# Mutating a nanobody against a carboxypeptidase regulatory-like domain

Target, a carboxypeptidase regulatory-like domain-containing protein from Sphingobacteriaceae: MIGIGAVLHEEISDYYIIPEIPFLLEERIEENIRHTELELLVTDSETGRAISNAMISLDSINRTAVCDDHGKVIIKEVITGDLILDVIVWGYKASSTEVFLSAWDRNTRHIKMIRNC

Starting nanobody (VHH): QVQLVESGGGLVQAGGSLRLSCAVSGRNFSNYLMGWFRQAPGKEREFVATIRGSDGSTLYADSVKGRFTISRDTAKNMVFLQMNSLKIEDTALYYCAVTMDLGGTLRLYAEFVLYWGQGTQVTVSS

Predicted starting complex, target first:
């Protein structure tokens, strides 16, 4: 009983007394504090139009994602801190942007892509 | 700051060998595709070889298969191109490149290159 069992202190058989419950609860809280969501909008820098199917990579966590028809994607359970956000899509110069993600703020980023001429 | 620095180019006779090196600094690209392009005078930059950082799998342009070998030293953050049985048509400026690993293809596309090196000249004479 993780989380709920944190108040158990009675003496029960060796198996029922779980001295690791406080440790497991702390690990859970730290894990939740360390993760956030990242919402991206990818648009053409010249026209402002959304770019569907842009491919996204977060290099520090080996995650990839693809934008929807509105140029948007939500990447869940992203570790907080400094990350590098790489974006590629046909017809545009590859983009590499340094971002900082906070556990306490909404993490929304707008990436404006420059066309290949 | 990310830098890709090529070395190992030079003048070599046809049939000879050269080994190019690319030292990468400023980022760890262990999960990216790394590789080589080349550009001969008057021609467009063309794909030569790629290596996948995650598993070491490789892809070569048809014109260099069996003669060139790409390899990597992950601990030193370096990529190498061993060029054997060199031909006059291998004369070009050779560029190191890094791009996103899309999971499927090993083919490098110049449009998707995040970082280029400055290039190292390879000249093959008869």
């Amino acid at each position: 009983m993780i989380g709920i069992g944190a108040v158990l202190h009675e003496e029960i058989s060796d198996y029922y007394i779980i001295p690791e419950i406080p440790f497991l609860l702390e690990e859970r809280i730290e894990e939740n504090i360390r993760h956030t969501e990242l919402e991206l909008l990818v648009t053409d820098s010249e026209t402002g139009r959304a770019i569907s199917n842009a491919m996204i990579s977060l290099d520090s966590i080996n995650r990839t994602a693809v934008c929807d028809d509105h140029g948007k994607v939500i990447i869940k359970e992203v570790i907080t801190g400094d990350l590098i956000l790489d974006v590629i899509v046909w017809g545009y110069k590859a983009s590499s942007t340094e971002v900082f993600l906070s556990a306490w703020d909404r993490n929304t980023r707008h990436i404006k892509m420059i066309r290949n001429c | 700051q990310v830098q890709l620095v090529e070395s190992g180019g030079g003048l070599v006779q046809a049939g000879g060998s050269l080994r190019l090196s690319c030292a990468v600094s400023g980022r760890n690209f262990s999960n990216y595709l790394m590789g080589w392009f080349r550009q001969a005078p008057g021609k467009e930059r063309e794909f030569v070889a790629t290596i996948r950082g995650s598993d070491g799998s490789t892809l070569y342009a048809d014109s260099v298969k069996g003669r060139f070998t790409i390899s990597r030293d992950t601990a030193k953050n370096m990529v190498f191109l061993q060029m054997n049985s060199l031909k006059i048509e291998d004369t070009a400026l050779y560029y190191c490149a890094v791009t996103m690993d899309l999971g499927g293809t090993l083919r490098l596309y110049a449009e998707f290159v995040l970082y280029w090196g400055q290039g190292t000249q390879v000249t093959v004479s008869s």

The site lay mainly on target strands, with hydrophobic Met55 and Ile88, acidic Asp86, and the loop residues Asp59, Val89 and Trp90. The binder's CDR3 covered the hydrophobic part, while CDR1 engaged both aspartates. Residues are numbered sequentially along each chain, not by an antibody scheme.

All structures and binding effects were computed, not measured. Each step mutated the best design so far, called the template.

## Step 1: N31Q

Relative to the template, N31Q gave a poorer predicted binder. Asn31 in CDR1 had rested against target Asn62, whereas the variant could not be placed reliably. Glutamine keeps the amide, so its extra length may have been unsuitable.

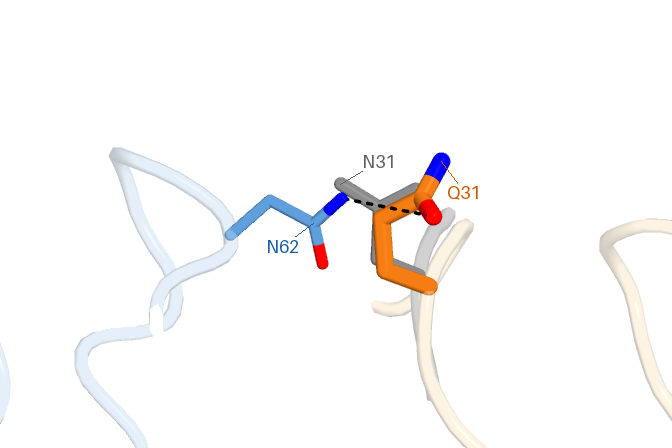
N31Q beside target Asn62, with the old side chain in gray, the new one in orange and the target residue in blue. Only one of the repeated predictions is pictured each time, with dashes for its possible hydrogen bonds; the text goes by what most predictions agree on, which may be fewer bonds.

## Step 2: F112L

The F112L variant, modelled with the target, appeared to bind far more strongly and became the template. In CDR3, Leu112 kept phenylalanine's contacts with target Ile88, Val89 and Trp90 and added Met55, while binder Leu102 reached target Thr64. The smaller, more flexible side chain probably fitted this hydrophobic patch better than a flat ring.

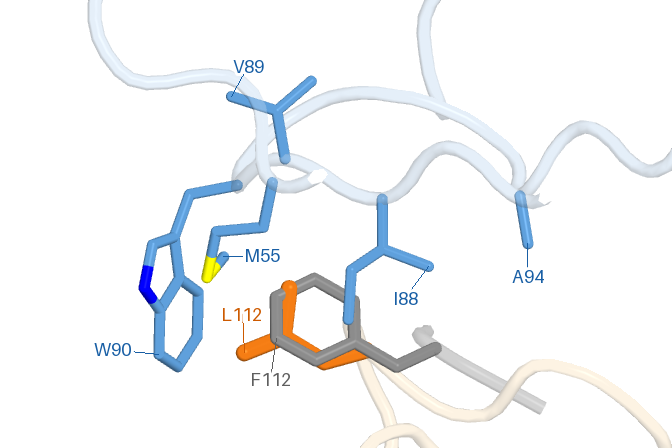
F112L with target Met55, Ile88, Val89 and Trp90.

## Step 3: N31D and Y109F

This step paired N31D with Y109F. Together they hurt predicted binding severely and were dropped. Binder Asn31 had contacted target Asn62, and Tyr109 in CDR3 had lain against target Trp90, but the variant gave no dependable complex. Added negative charge near an acidic site, the lost hydroxyl, or both could have been responsible.

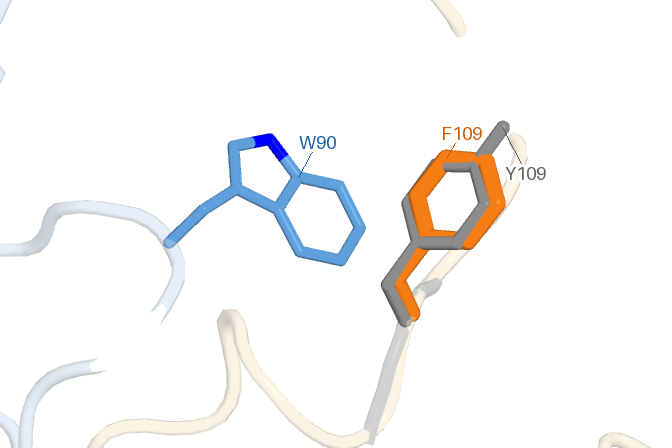
Y109F with target Trp90, the variant overlaid on the template's pose.

## Step 4: Y109W and E111D

With Y109W and E111D, predicted affinity rose, and both were carried forward. Each CDR3 position touched target Trp90 before and after. A larger ring may have covered that tryptophan better, or a shorter acid may have fitted more neatly beside it; the two effects were not separated.

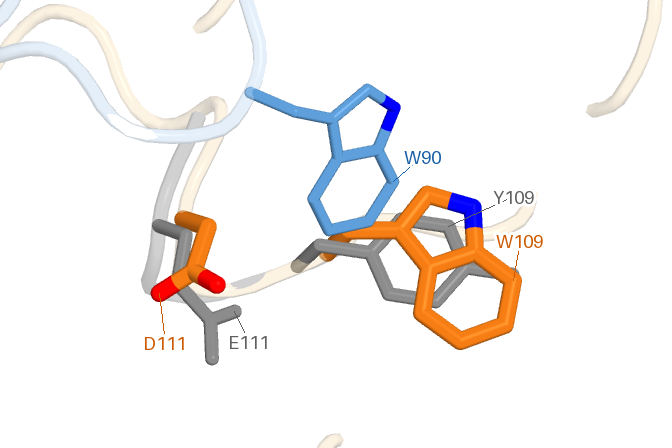
Y109W and E111D with target Trp90.

## Step 5: M100F

Compared with the template, M100F produced a poorer predicted binder and was not kept. In CDR3, Phe100 retained methionine's contacts with target Met55, Ile56, Ser57, Asp86 and Ile88 but lost Val87. Binder Tyr32 traded packing against target Asp59 for a hydrogen bond. In this template, the rigid ring perhaps followed the strands less closely.

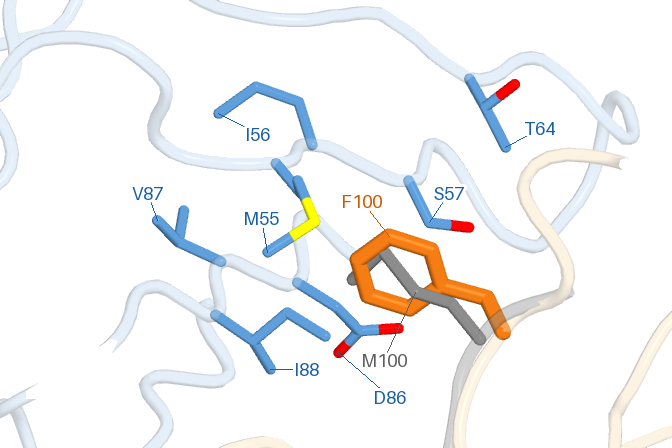
M100F with target Met55, Ile56, Ser57, Asp86, Val87 and Ile88.

## Step 6: L112F

The modelled L112F variant seemed a far weaker binder, so leucine stayed. Phe112 touched the same target residues, Met55, Ile88, Val89 and Trp90, but binder Met100 lost contact with target Met55, suggesting that the ring disturbed neighbouring packing. A new hydrogen bond from binder Asp111 to target Asn116 did not compensate.

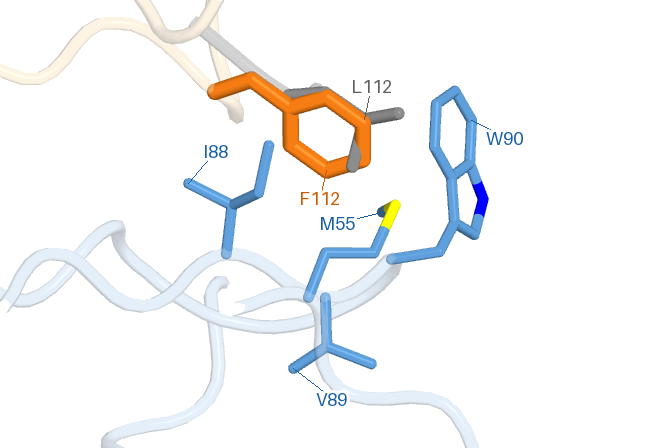
L112F with target Met55, Ile88, Val89 and Trp90.

## Step 7: M100F and A110E

Here M100F was combined with A110E. The pair greatly impaired predicted binding and was discarded. Phe100 again missed target Val87, while CDR3 position 110 made no lasting contact as either residue. Extra negative charge may have been unfavorable, but the contacts did not explain the size of the loss.

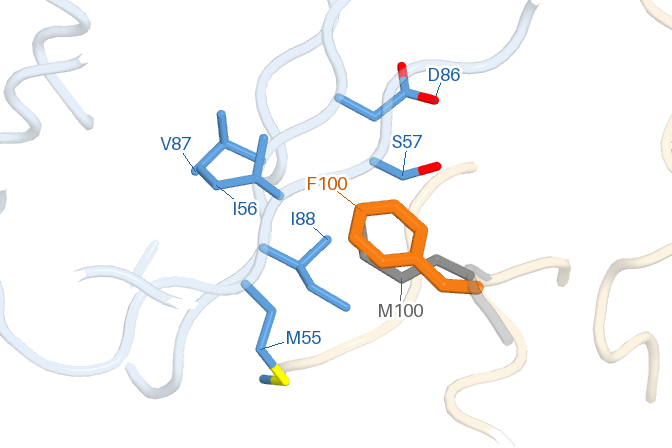
M100F with target Met55, Ser57, Asp86, Val87 and Ile88.

## Step 8: Y32I, D111S and L112I

When the binder carried Y32I, D111S and L112I, computed affinity fell sharply, and the template stood. No reliable pose emerged. Tyr32 in CDR1 had hydrogen-bonded to target Ser57 and Asp86, which an isoleucine side chain cannot do. The other mutations altered residues touching target Trp90, so no single cause could be assigned.

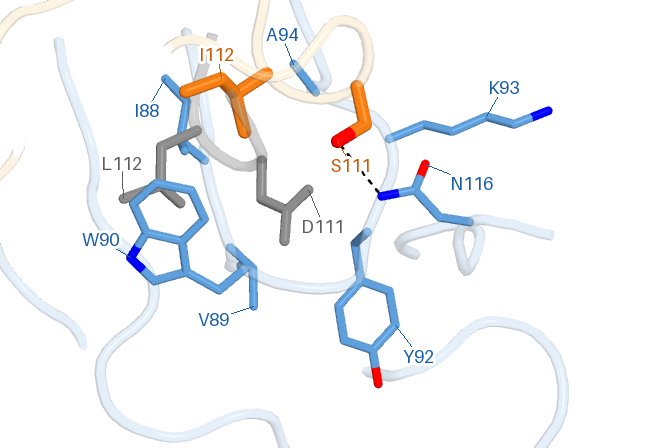
D111S and L112I with target Ile88, Val89, Trp90 and Asn116.

## Step 9: D111R

Relative to the template, D111R made a much poorer predicted binder and was rejected. Asp111 had sat against target Trp90, and the variant's placement was uncertain. Arginine both lengthens the side chain and reverses its charge, and either change could have mattered.

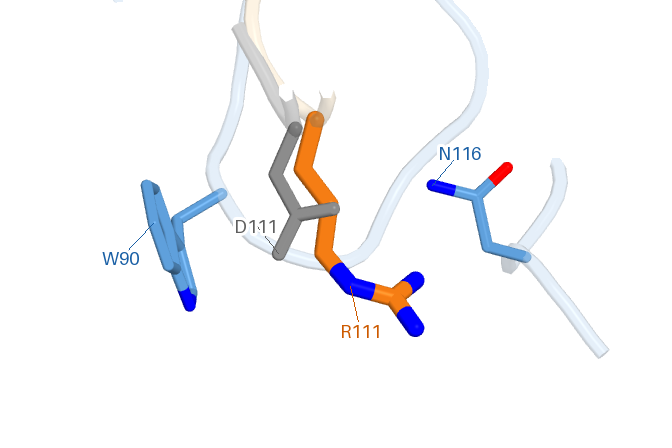
D111R with target Trp90 and Asn116.

## Step 10: L112I

Modelled in the complex, the L112I variant appeared to bind far more weakly and was set aside. Ile112 still touched target Ile88 and Trp90 but no longer Met55 or Val89. Isoleucine matches leucine in size but branches nearer the backbone, which suggested that this patch selected for shape as well as hydrophobicity.

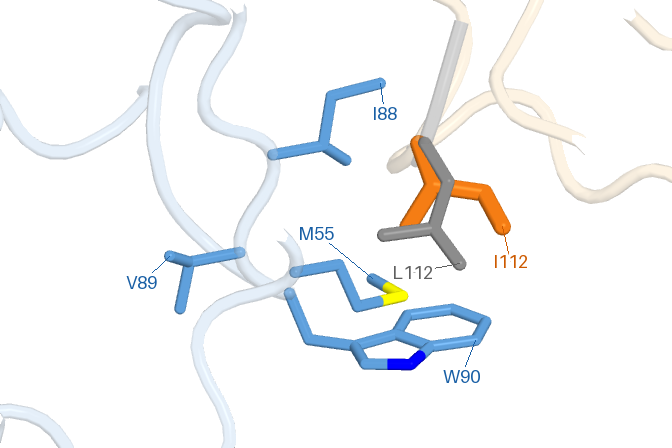
L112I with target Met55, Ile88, Val89 and Trp90.

## Step 11: G53L, M100F and V113I

This step introduced G53L, M100F and V113I. They greatly helped predicted binding, and all entered the template. Position 53 in CDR2 still made no steady contact, position 113 in CDR3 still only grazed target Ala94, and Phe100 again lacked target Val87.

CDR1 contacts changed, however. The backbones of binder Ser30 and Asn31 gained hydrogen bonds to target Asp59, and binder Tyr32 packed against target Ser57. Binder Arg27 lost its packing and salt bridge with target Asp59 and its hydrogen bond to Ser96. Because M100F alone had been unfavorable, the gain probably required one or both partner mutations, perhaps through repositioned loops.

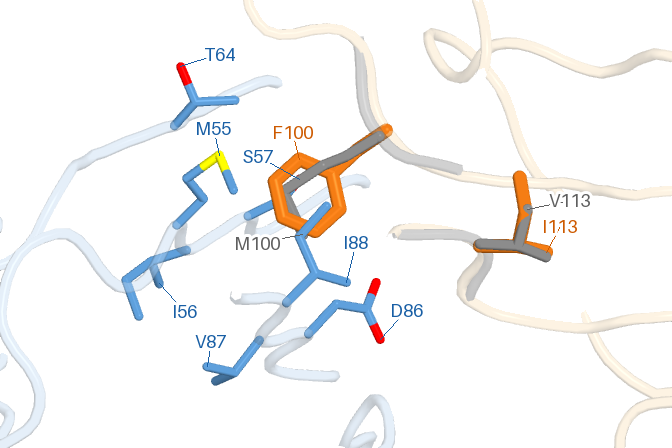
M100F and V113I with target Met55, Ile56, Ser57, Asp86 and Ile88.

## Step 12: L102P

With L102P in the binder, expected affinity increased, and the mutation was retained. In CDR3, Pro102 kept contact with target Met55 and gave up Thr64, while binder Asn31 formed further hydrogen bonds with target Asp59, including its backbone. Proline restricts backbone motion and may have steadied a favorable loop shape.

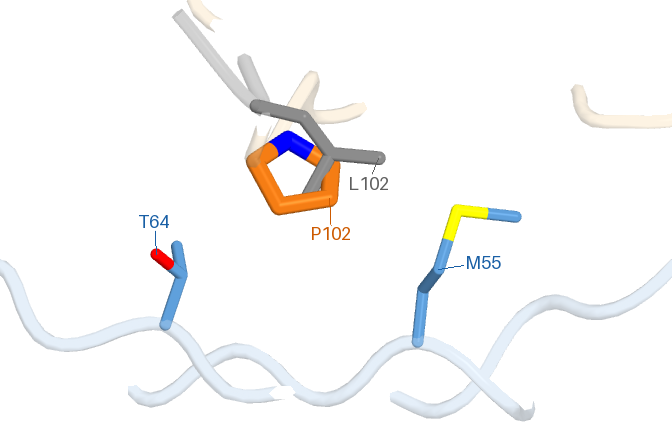
L102P with target Met55 and Thr64.

## Step 13: Y115A

Against the template, Y115A gave a roughly equivalent predicted binder and was not adopted. Tyr115 in CDR3 had hydrogen-bonded to target Ser96, whereas alanine made no persistent contact. That bond apparently contributed little, possibly because water could replace it.

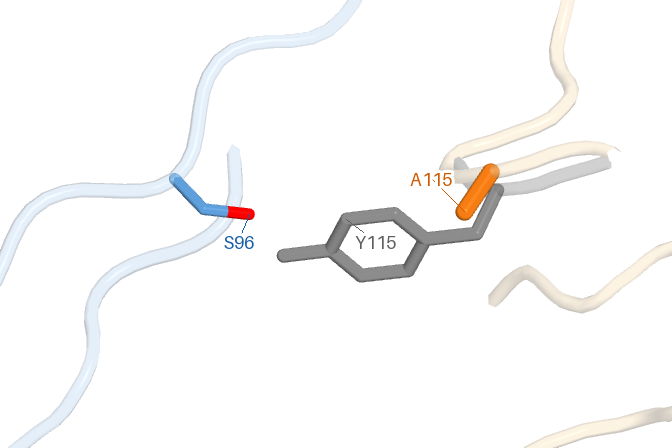
Y115A with target Ser96.

## Step 14: F29Y and Y32R

The variant with F29Y and Y32R was modelled as a much weaker binder and was dropped. In CDR1, Phe29 had only brushed target Asp59; Tyr29 hydrogen-bonded to it and packed against it and Ile84. Arg32 replaced tyrosine's contacts with target Ser57, Asp59 and Asp86 with a salt bridge to Asp86.

Binder Arg27 switched its salt bridge from target Asp86 to Asp59, which lost its backbone hydrogen bonds from binder Ser30 and Asn31. Disrupting this network seemingly outweighed the new contacts.

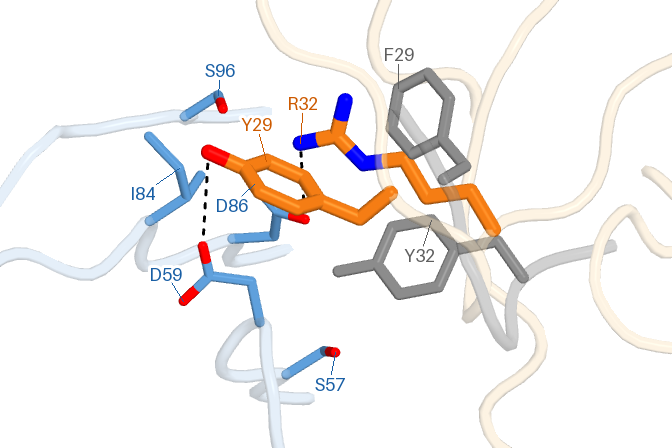
F29Y and Y32R with target Ser57, Asp59, Ile84 and Asp86.

## Step 15: R27V and F100V

R27V was tested together with F100V. Predicted binding suffered badly, and neither was kept. Binder Arg27 had touched target Ile84 and formed a salt bridge with Asp86, while binder Phe100 had spanned the strands. The variant had no trustworthy pose, but valine offers neither arginine's charge nor phenylalanine's reach.

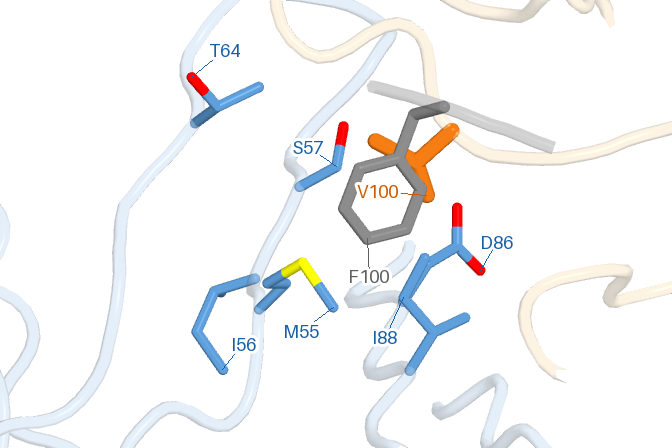
F100V with target Met55, Ile56, Ser57, Asp86 and Ile88, the variant overlaid on the template's pose.

## Step 16: R27L and L112V

With R27L and L112V, predicted affinity dropped steeply, leaving the template unchanged. The complex could not be modelled confidently. Leu27 could not supply the salt bridge to target Asp86, and Val112 was perhaps too short to span target Met55, Ile88, Val89 and Trp90. Either loss could have contributed.

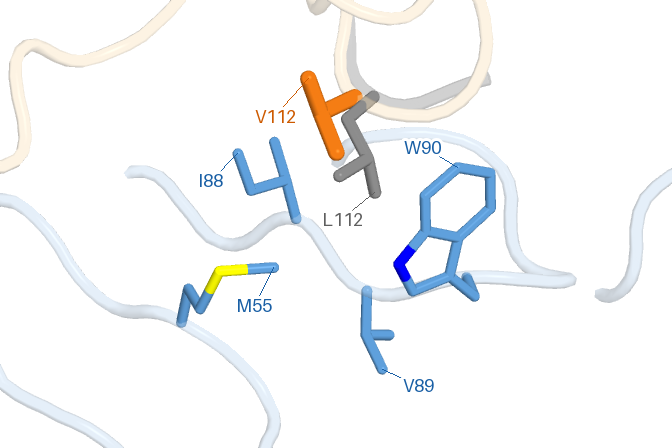
L112V with target Met55, Ile88, Val89 and Trp90, the variant overlaid on the template's pose.

## The best design and what the target favored

The best design came from step 12 and carried G53L, M100F, L102P, Y109W, E111D, F112L and V113I. It was predicted to bind far better than the starting nanobody, with a confidently modelled interface.

Final sequence: QVQLVESGGGLVQAGGSLRLSCAVSGRNFSNYLMGWFRQAPGKEREFVATIRLSDGSTLYADSVKGRFTISRDTAKNMVFLQMNSLKIEDTALYYCAVTFDPGGTLRLWADLILYWGQGTQVTVSS

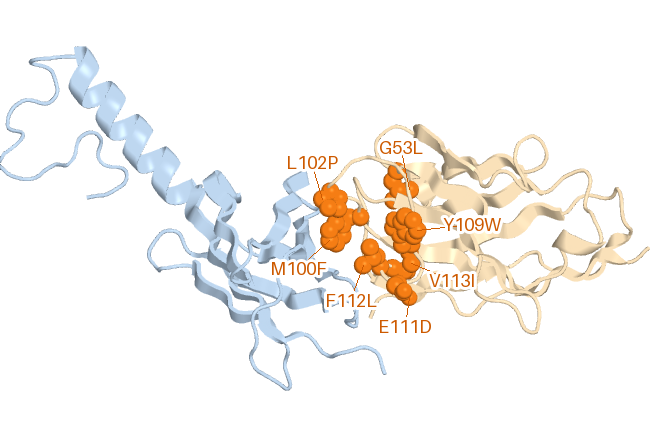
The final complex, with the target in pale blue, the binder in pale orange and side chains that differ from the start as orange spheres.

The predictions favored a CDR3 shaped to target Met55, Ile88, Val89 and Trp90. The clearest preference was for leucine at binder position 112. Position 100 suited a large hydrophobic residue, with phenylalanine favored only alongside Leu53 and Ile113. Proline suited position 102, and the pair Trp109 and Asp111 suited the surface around target Trp90.

In CDR1, they favored a polar network: binder Arg27 paired with target Asp86, binder Tyr32 bonded to target Ser57 and Asp86, and binder Ser30 and Asn31 bonded to target Asp59. Binder Tyr115 in CDR3 appeared dispensable. The predictions argued against phenylalanine or isoleucine at 112, arginine at 111 and glutamine at 31, and, on the evidence of combined mutations only, against replacing Arg27 or Tyr32 or adding acids at 31 or 110.